Fitting a helical minibinder to a Leptospira PemK/MazF toxin

A surface that mixes exposed hydrocarbon with charged side chains and open backbone poses a double problem: a binder must cover the oily parts while compensating any polar group it takes away from water. The target here, a type II toxin-antitoxin system PemK/MazF family toxin from Leptospira, presents such a surface to a 71-residue minibinder. All structures and binding changes described are computational predictions, not observations.

Target sequence: MIKGDIGLFELPRQGGHEQEGMRPAIIVSYQNNCNHNMLMVIPITSNLTATRYPNTIELIPSTENGLTKPSIALIFQLRSISKNRFKKHLGKLSLQDLNYINLNMKALLQI

Starting binder: MTEEERRILRRFGPFLLQFLEPMLEDEPIVLSPSDRKRLRRMVRSAKEIAPDDPRVRGAINLAEYFLENAN

Predicted starting complex, target first:
């Protein structure tokens, strides 16, 4: 589990507006301390109407990222989640897509 | 929203950026005791002012990650 990996996570239900259940998500935190059991992740959806929300990025499926259809990274729904919620590795983002996500995380802070 | 509330929210992002940038560069996140106190206060304020704004919620989530995972 490293930054840029896409995995299947069991996302807890929150308020009905956030992604829940078994969903792909991108790991965006760096793991450098064994005492930390939490990851920062960005959920992914195949519901393309999500582009109407701010801080979203389209992801094109590839063999490397393991996505099977056009998808949206929901940077505005970034969330801390226990490592125990990681269930399956799907693939890895390109460096270009990870860079776009990093830039969008900074843009999120312009509230 | 009041002008005071807007001012509070405008300070939240730049403060968080100090901790986000090391994370993006694969460096340790360090919060001093005063940083932790300020960050907790800002999270409380953001939750009171605009808890349903998607960007504010994202910022709150990031702040809580830092509080839990910084040195």
């Amino acid at each position: 589990m490293i930054k840029g990996d896409i995995g299947l996570f069991e996302l807890p239900r929150q308020g009905g507006h956030e992604q829940e259940g078994m969903r792909p998500a991108i790991i965006v935190s760096y793991q450098n301390n064994c005492n930390h059991n939490m990851l920062m992740v960005i959920p992914i959806t195949s519901n393309l109407t999500a582009t109407r929300y701010p801080n979203t990025i389209e992801l094109i499926p590839s063999t490397e990222n393991g996505l099977t259809k056009p998808s949206i990274a929901l940077i505005f729904q970034l969330r801390s989640i226990s490592k125990n919620r990681f269930k399956k590795h799907l693939g890895k983002l390109s460096l270009q897509d990870l860079n776009y996500i990093n830039l969008n995380m900074k843009a999120l802070l312009q509230i | 929203m009041t002008e005071e509330e807007r001012r509070i929210l405008r300070r939240f992002g730049p403060f968080l950026l100090q901790f986000l940038e090391p994370m993006l560069e694969d460096e340790p996140i360090v919060l001093s005791p005063s940083d932790r106190k300020r960050l907790r206060r800002m999270v409380r304020s953001a939750k009171e002012i605009a808890p349903d704004d998607p960007r504010v919620r994202g910022a709150i989530n990031l702040a809580e990650y830092f509080l839990e995972n910084a040195n």

Initially, Leu16, Leu17, Leu20 and Leu24 of the binder's first helix lie along the target helix bearing Met105, Lys106 and Leu109. The binder's third helix crosses the target's strands near Met38, Met40 and Ser80. Each design makes two replacements in the parent, the best binder so far.

With isoleucine in place of Glu25 and leucine in place of Asn61, the predicted interface becomes far weaker. Loop position 25 only grazes target Lys3 either way. In the third helix, Asn61 hydrogen-bonds to the backbone of target Leu78, whereas leucine cannot and finds little packing in exchange. That lost bond is the likelier cause, and the parent stays.

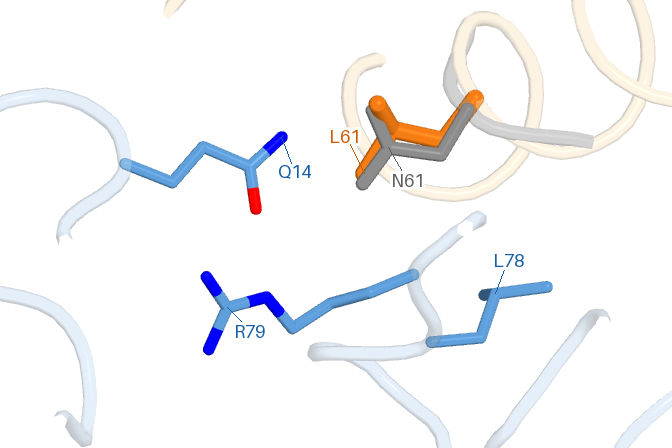
Leucine (orange) in place of Asn61 (gray), with target Gln14, Leu78 and Arg79 (blue). Throughout, dashed lines are the polar contacts of just the one model drawn; the text follows the consensus of the predictions, so the two can differ.

Glycine in place of Asp26, with alanine in place of Gly58, appears to boost modelled binding. The loop gives up a salt bridge to target Lys3, while the new methyl group in the third helix rests on target Leu78. Alanine also favors a helix more than glycine does, which may help, though neither replacement is tested alone. This design becomes the parent.

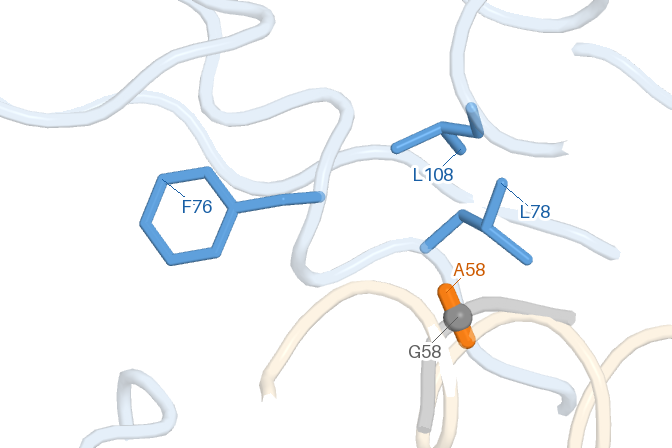
Alanine in place of Gly58, with target Phe76, Leu78 and Leu108.

With glutamate in place of Leu17 and phenylalanine in place of Pro54, predicted binding is reduced. The phenylalanine keeps proline's contact with target Phe76 and adds the target's Tyr53 and Pro54. Glutamate, however, loses nearly all of leucine's packing against target Lys106, Leu109 and Gln110. A charge in the first helix's oily face probably costs more than the ring gains.

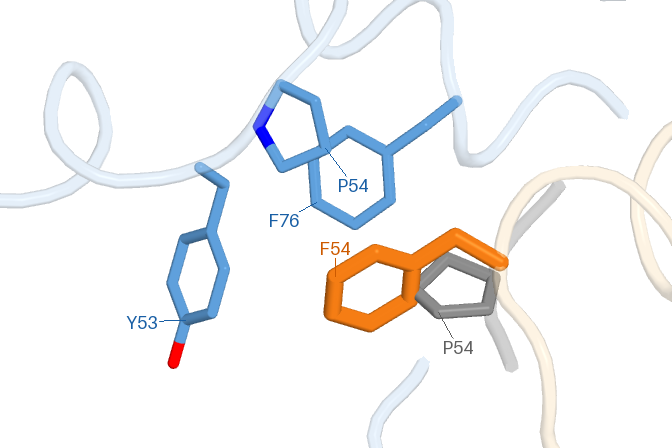
Phenylalanine in place of binder Pro54, with the target's Tyr53, Pro54 and Phe76.

A binder with valine in place of Asp53 and asparagine in place of Arg55 is expected to bind about as well as the parent. Loop position 53 has no lasting contact either way. Asparagine gives up arginine's hydrogen bonds to the backbone of target Ala107, Leu108 and Gln110, but lies against target Leu108 and Ile111, which may compensate. Neither replacement is kept.

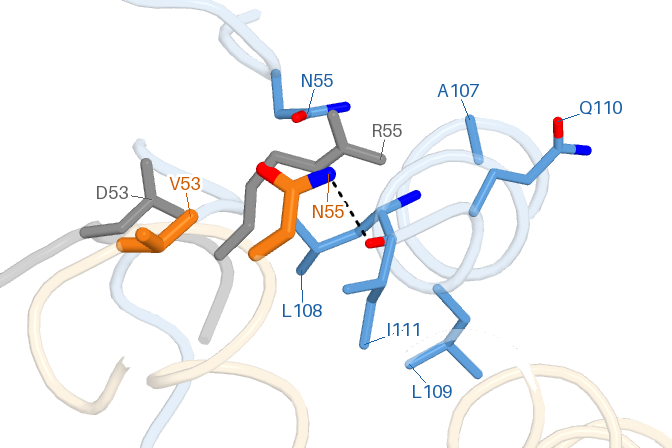
Asparagine in place of Arg55 and valine in place of Asp53, with target Asn55 and Ala107 through Ile111.

With tryptophan in place of Leu16 and tyrosine in place of Ala70, the computed interface becomes much weaker. Tryptophan still meets target Leu109 and reaches Ile111, but the binder's neighboring Leu17 loses its hold on target Lys106 and Leu109. The tyrosine only skims the target. The bulky indole may be disturbing the fit of the first helix.

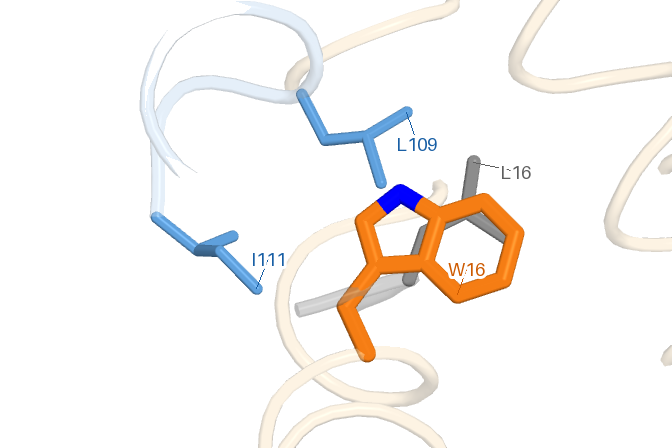
Tryptophan in place of Leu16, with target Leu109 and Ile111.

Tryptophan in place of Arg10, with valine in place of Gly26, appears to compromise predicted binding. In the first helix, Arg10 lies against target Ile111, which tryptophan hardly reaches. Valine gains packing on target Tyr30, but its branched side chain may restrict a loop that glycine leaves flexible. Either replacement could be responsible.

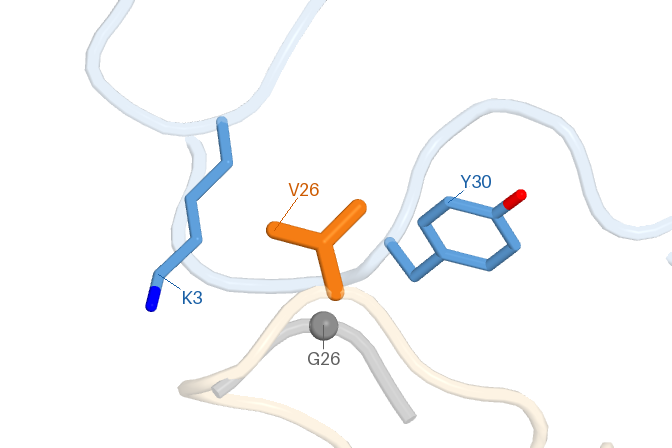
Valine in place of Gly26, with target Lys3 and Tyr30.

With proline in place of Asn61 and glutamate in place of Tyr65, modelled binding is sharply reduced. The complex cannot be placed reliably, so the new contacts are unknown. In the parent, Asn61 bonds to target Leu78, and Tyr65 covers a patch around target Met38, Leu39 and Met40. Proline probably distorts the third helix, and a carboxylate is a poor substitute for a ring on that patch.

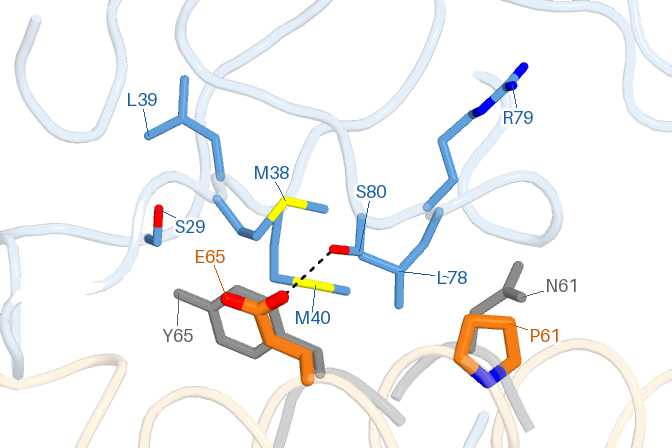
Glutamate in place of Tyr65 and proline in place of Asn61, with target Ser29, Met38, Met40, Leu78 and Ser80.

Asparagine in place of Asp53 and alanine in place of Asn69 are predicted to make the binder hold the target better. Position 53 still makes no steady contact, and position 69, at the end of the third helix, touches target His36 before and after. The contacts do not explain the gain. Both replacements pass into the new parent.

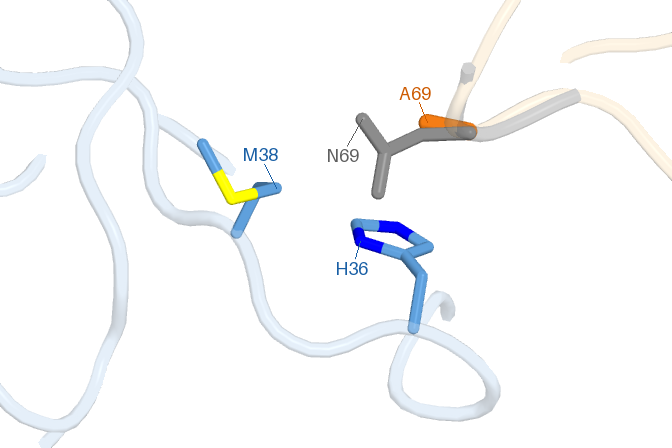
Alanine in place of Asn69, with target His36 and Met38.

With asparagine in place of Glu21 and alanine in place of Glu68, the predicted interface becomes neither stronger nor weaker. The shorter side chains largely withdraw, position 21 from target Lys106 and position 68 from target Met38, while binder Tyr65 gains contact with target Ser80. Both glutamates seem dispensable here, but the parent is retained.

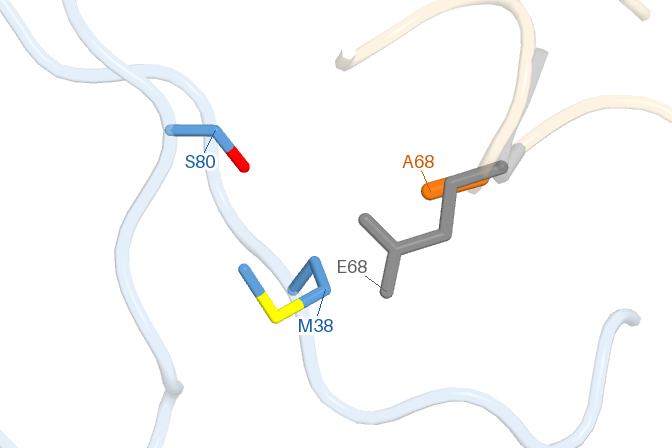
Alanine in place of Glu68, with target Met38 and Ser80.

Glutamate in place of Asp35, with glutamine in place of Asn71, appears neutral in the model. Position 35, in the second helix, stays out of the interface, and the terminal residue loses only a glancing contact with target Asn35. Lengthening each by one methylene presumably changes little that the target can sense.

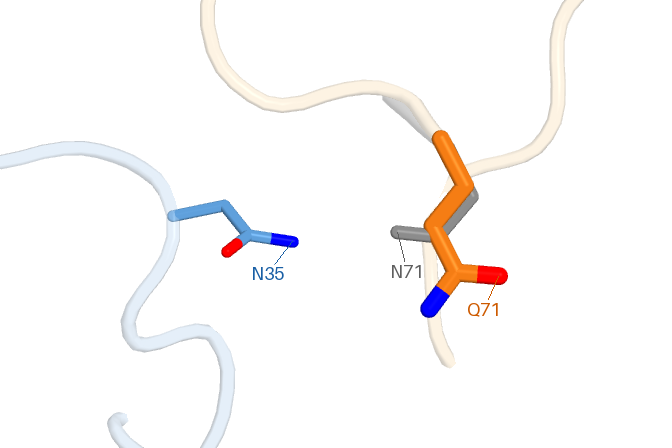
Glutamine in place of Asn71, with target Asn35.

With arginine in place of Glu64 and tryptophan in place of Tyr65, computed binding is enhanced. Tryptophan keeps tyrosine's contacts with target Ser29, Met38, Leu39 and Met40, and trades His36 for Ser80. Its broader ring plausibly covers these strands more fully. Position 64 has no steady contact, although its charge reversal could contribute, and binder Arg57 gains a salt bridge to target Glu18. This design is the next parent.

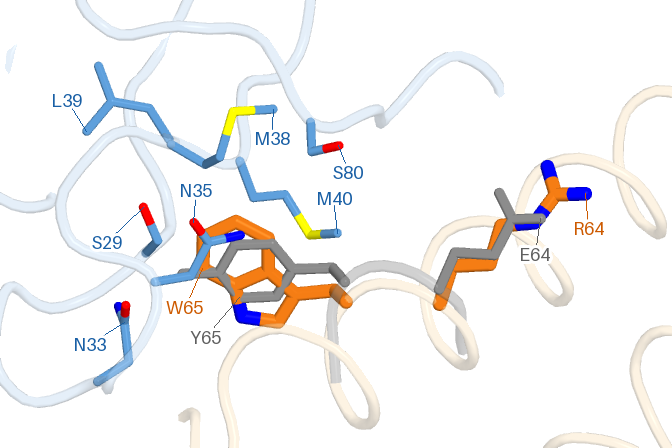
Tryptophan in place of Tyr65 and arginine in place of Glu64, with target Ser29, Met38, Leu39, Met40 and Ser80.

Serine in place of Glu21 and isoleucine in place of Ala70 are expected to make binding worse. Serine slips away from target Lys106, isoleucine loses alanine's faint touch on target Cys34, and binder Ala69 no longer rests on target Asn33. Since asparagine at 21 also loosens the lysine contact without an evident penalty, suspicion falls more on the isoleucine.

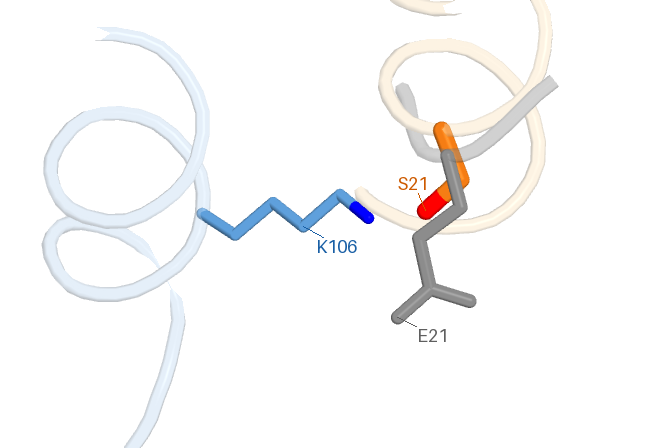
Serine in place of Glu21, with target Lys106.

With glycine in place of Glu25 and asparagine in place of Ala69, the modelled interface is about as strong as before. Position 25 only brushes target Tyr30 in either form. The restored asparagine keeps alanine's contact with target Asn33 but lacks its backbone hydrogen bond to target Cys34, suggesting that this bond counts for little.

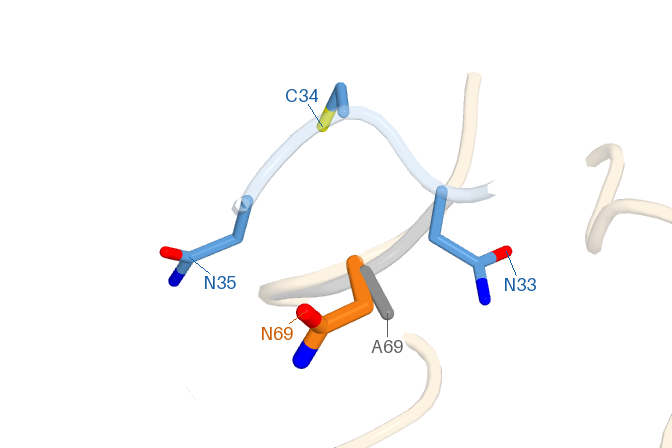
Asparagine in place of Ala69, with target Asn33, Cys34 and Asn35.

Alanine in place of Ser34, again with asparagine in place of Ala69, appears neutral for predicted binding. Binder position 34, in the second helix, makes no steady contact, and Asn69 again stays on target Asn33 without the bond to Cys34. Position 69 thus seems to accept either residue in this parent, which keeps its alanine.

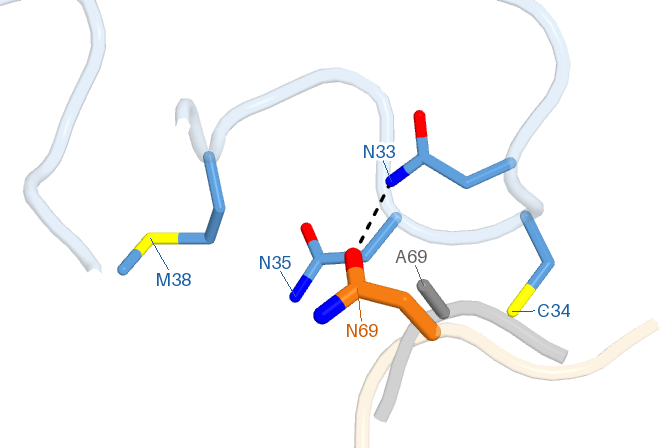
Asparagine in place of Ala69, with target Asn33, Cys34, Asn35 and Met38.

With serine in place of Arg55 and glutamate in place of Asn61, expected binding is reduced. Serine makes none of arginine's bonds to the backbone at the end of the target helix. Glutamate still lies against target Arg79 but has no side-chain donor for the backbone of target Leu78. Both losses may matter, and the nearby opposite charge does not rescue the design.

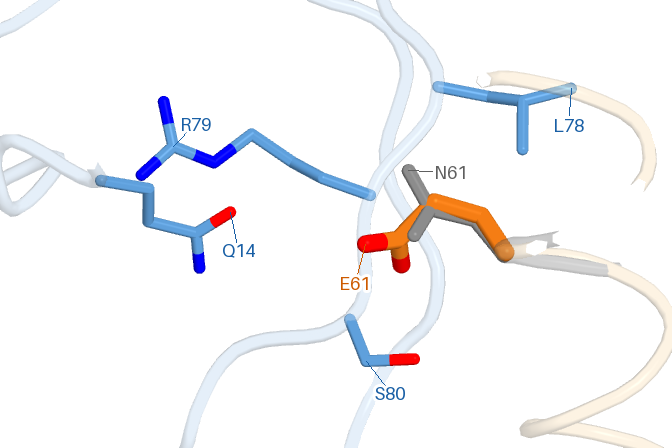
Glutamate in place of Asn61, with target Gln14, Leu78, Arg79 and Ser80.

Leucine in place of Met23 and leucine in place of Arg55 are predicted to make binding far worse. Position 23, previously in light contact, gains a backbone hydrogen bond to target Asn33. Leu55 forfeits arginine's hydrogen bonds and, unlike the earlier asparagine, scarcely packs in return. That may explain part of the drop, though binder Leu62 also loses touch with target Met40.

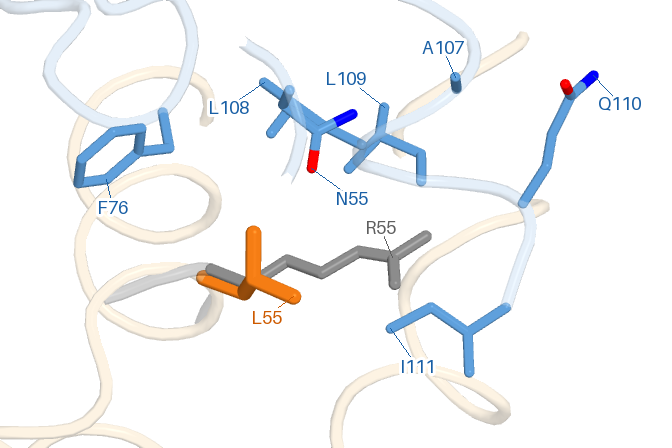
Leucine in place of Arg55, with target Asn55, Phe76 and Ala107 through Ile111.

With tyrosine in place of Met1 and tyrosine in place of Leu16, the computed interface becomes far weaker. The first residue loses its contact with target Ile111. Tyr16 still meets target Leu109, but binder Leu17 and Leu20 both come away from it. As with tryptophan, a large ring at 16 may dislodge its neighbors, and the parent stands.

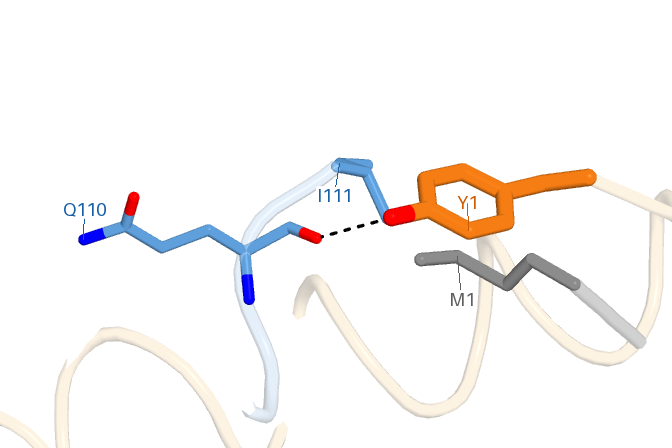
Tyrosine in place of Met1, with target Gln110 and Ile111.

The best design overall carries Gly26, Asn53, Ala58, Arg64, Trp65 and Ala69. It is predicted to bind far better than the starting binder, with a confidently modelled interface.

Final binder: MTEEERRILRRFGPFLLQFLEPMLEGEPIVLSPSDRKRLRRMVRSAKEIAPDNPRVRAAINLARWFLEAAN

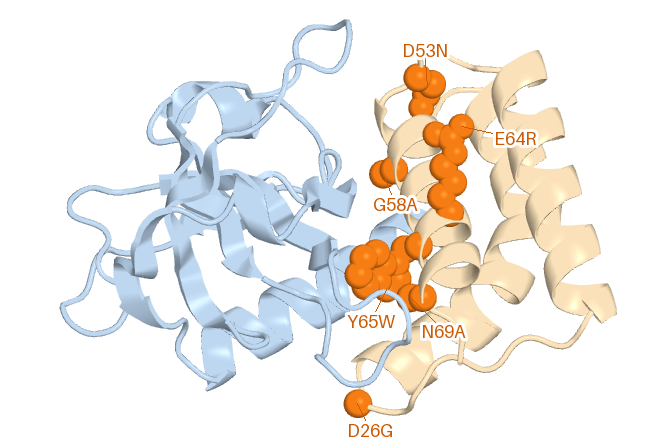
The final complex, with the target pale blue, the binder pale orange and side chains that differ from the start as orange spheres.

The predictions favor two hydrophobic contact areas. In the binder's first helix, leucines at 16, 17, 20 and 24 cover target Met105, Lys106 and Leu109. In the third, a small alanine at 58 sits against target Phe76 and Leu108, Leu62 meets target Met40, Leu78 and Leu109, and a broad aromatic at 65 covers the strands.

Around these, the predictions favor side chains that hydrogen-bond to the target's backbone: asparagine at 61 for target Leu78, and arginine at 55 for the end of the target helix, although one design tolerates asparagine there. Binder Arg57 adds a salt bridge to target Glu18, while binder positions 34, 35, 68, 69 and 71 allow some latitude.

Because replacements come in pairs, the cautions are inferences. The predictions argue against aromatic rings at 16, negative charge at 17 or 65, bulky residues at 70, serine or leucine at 55, and giving up the amide at 61.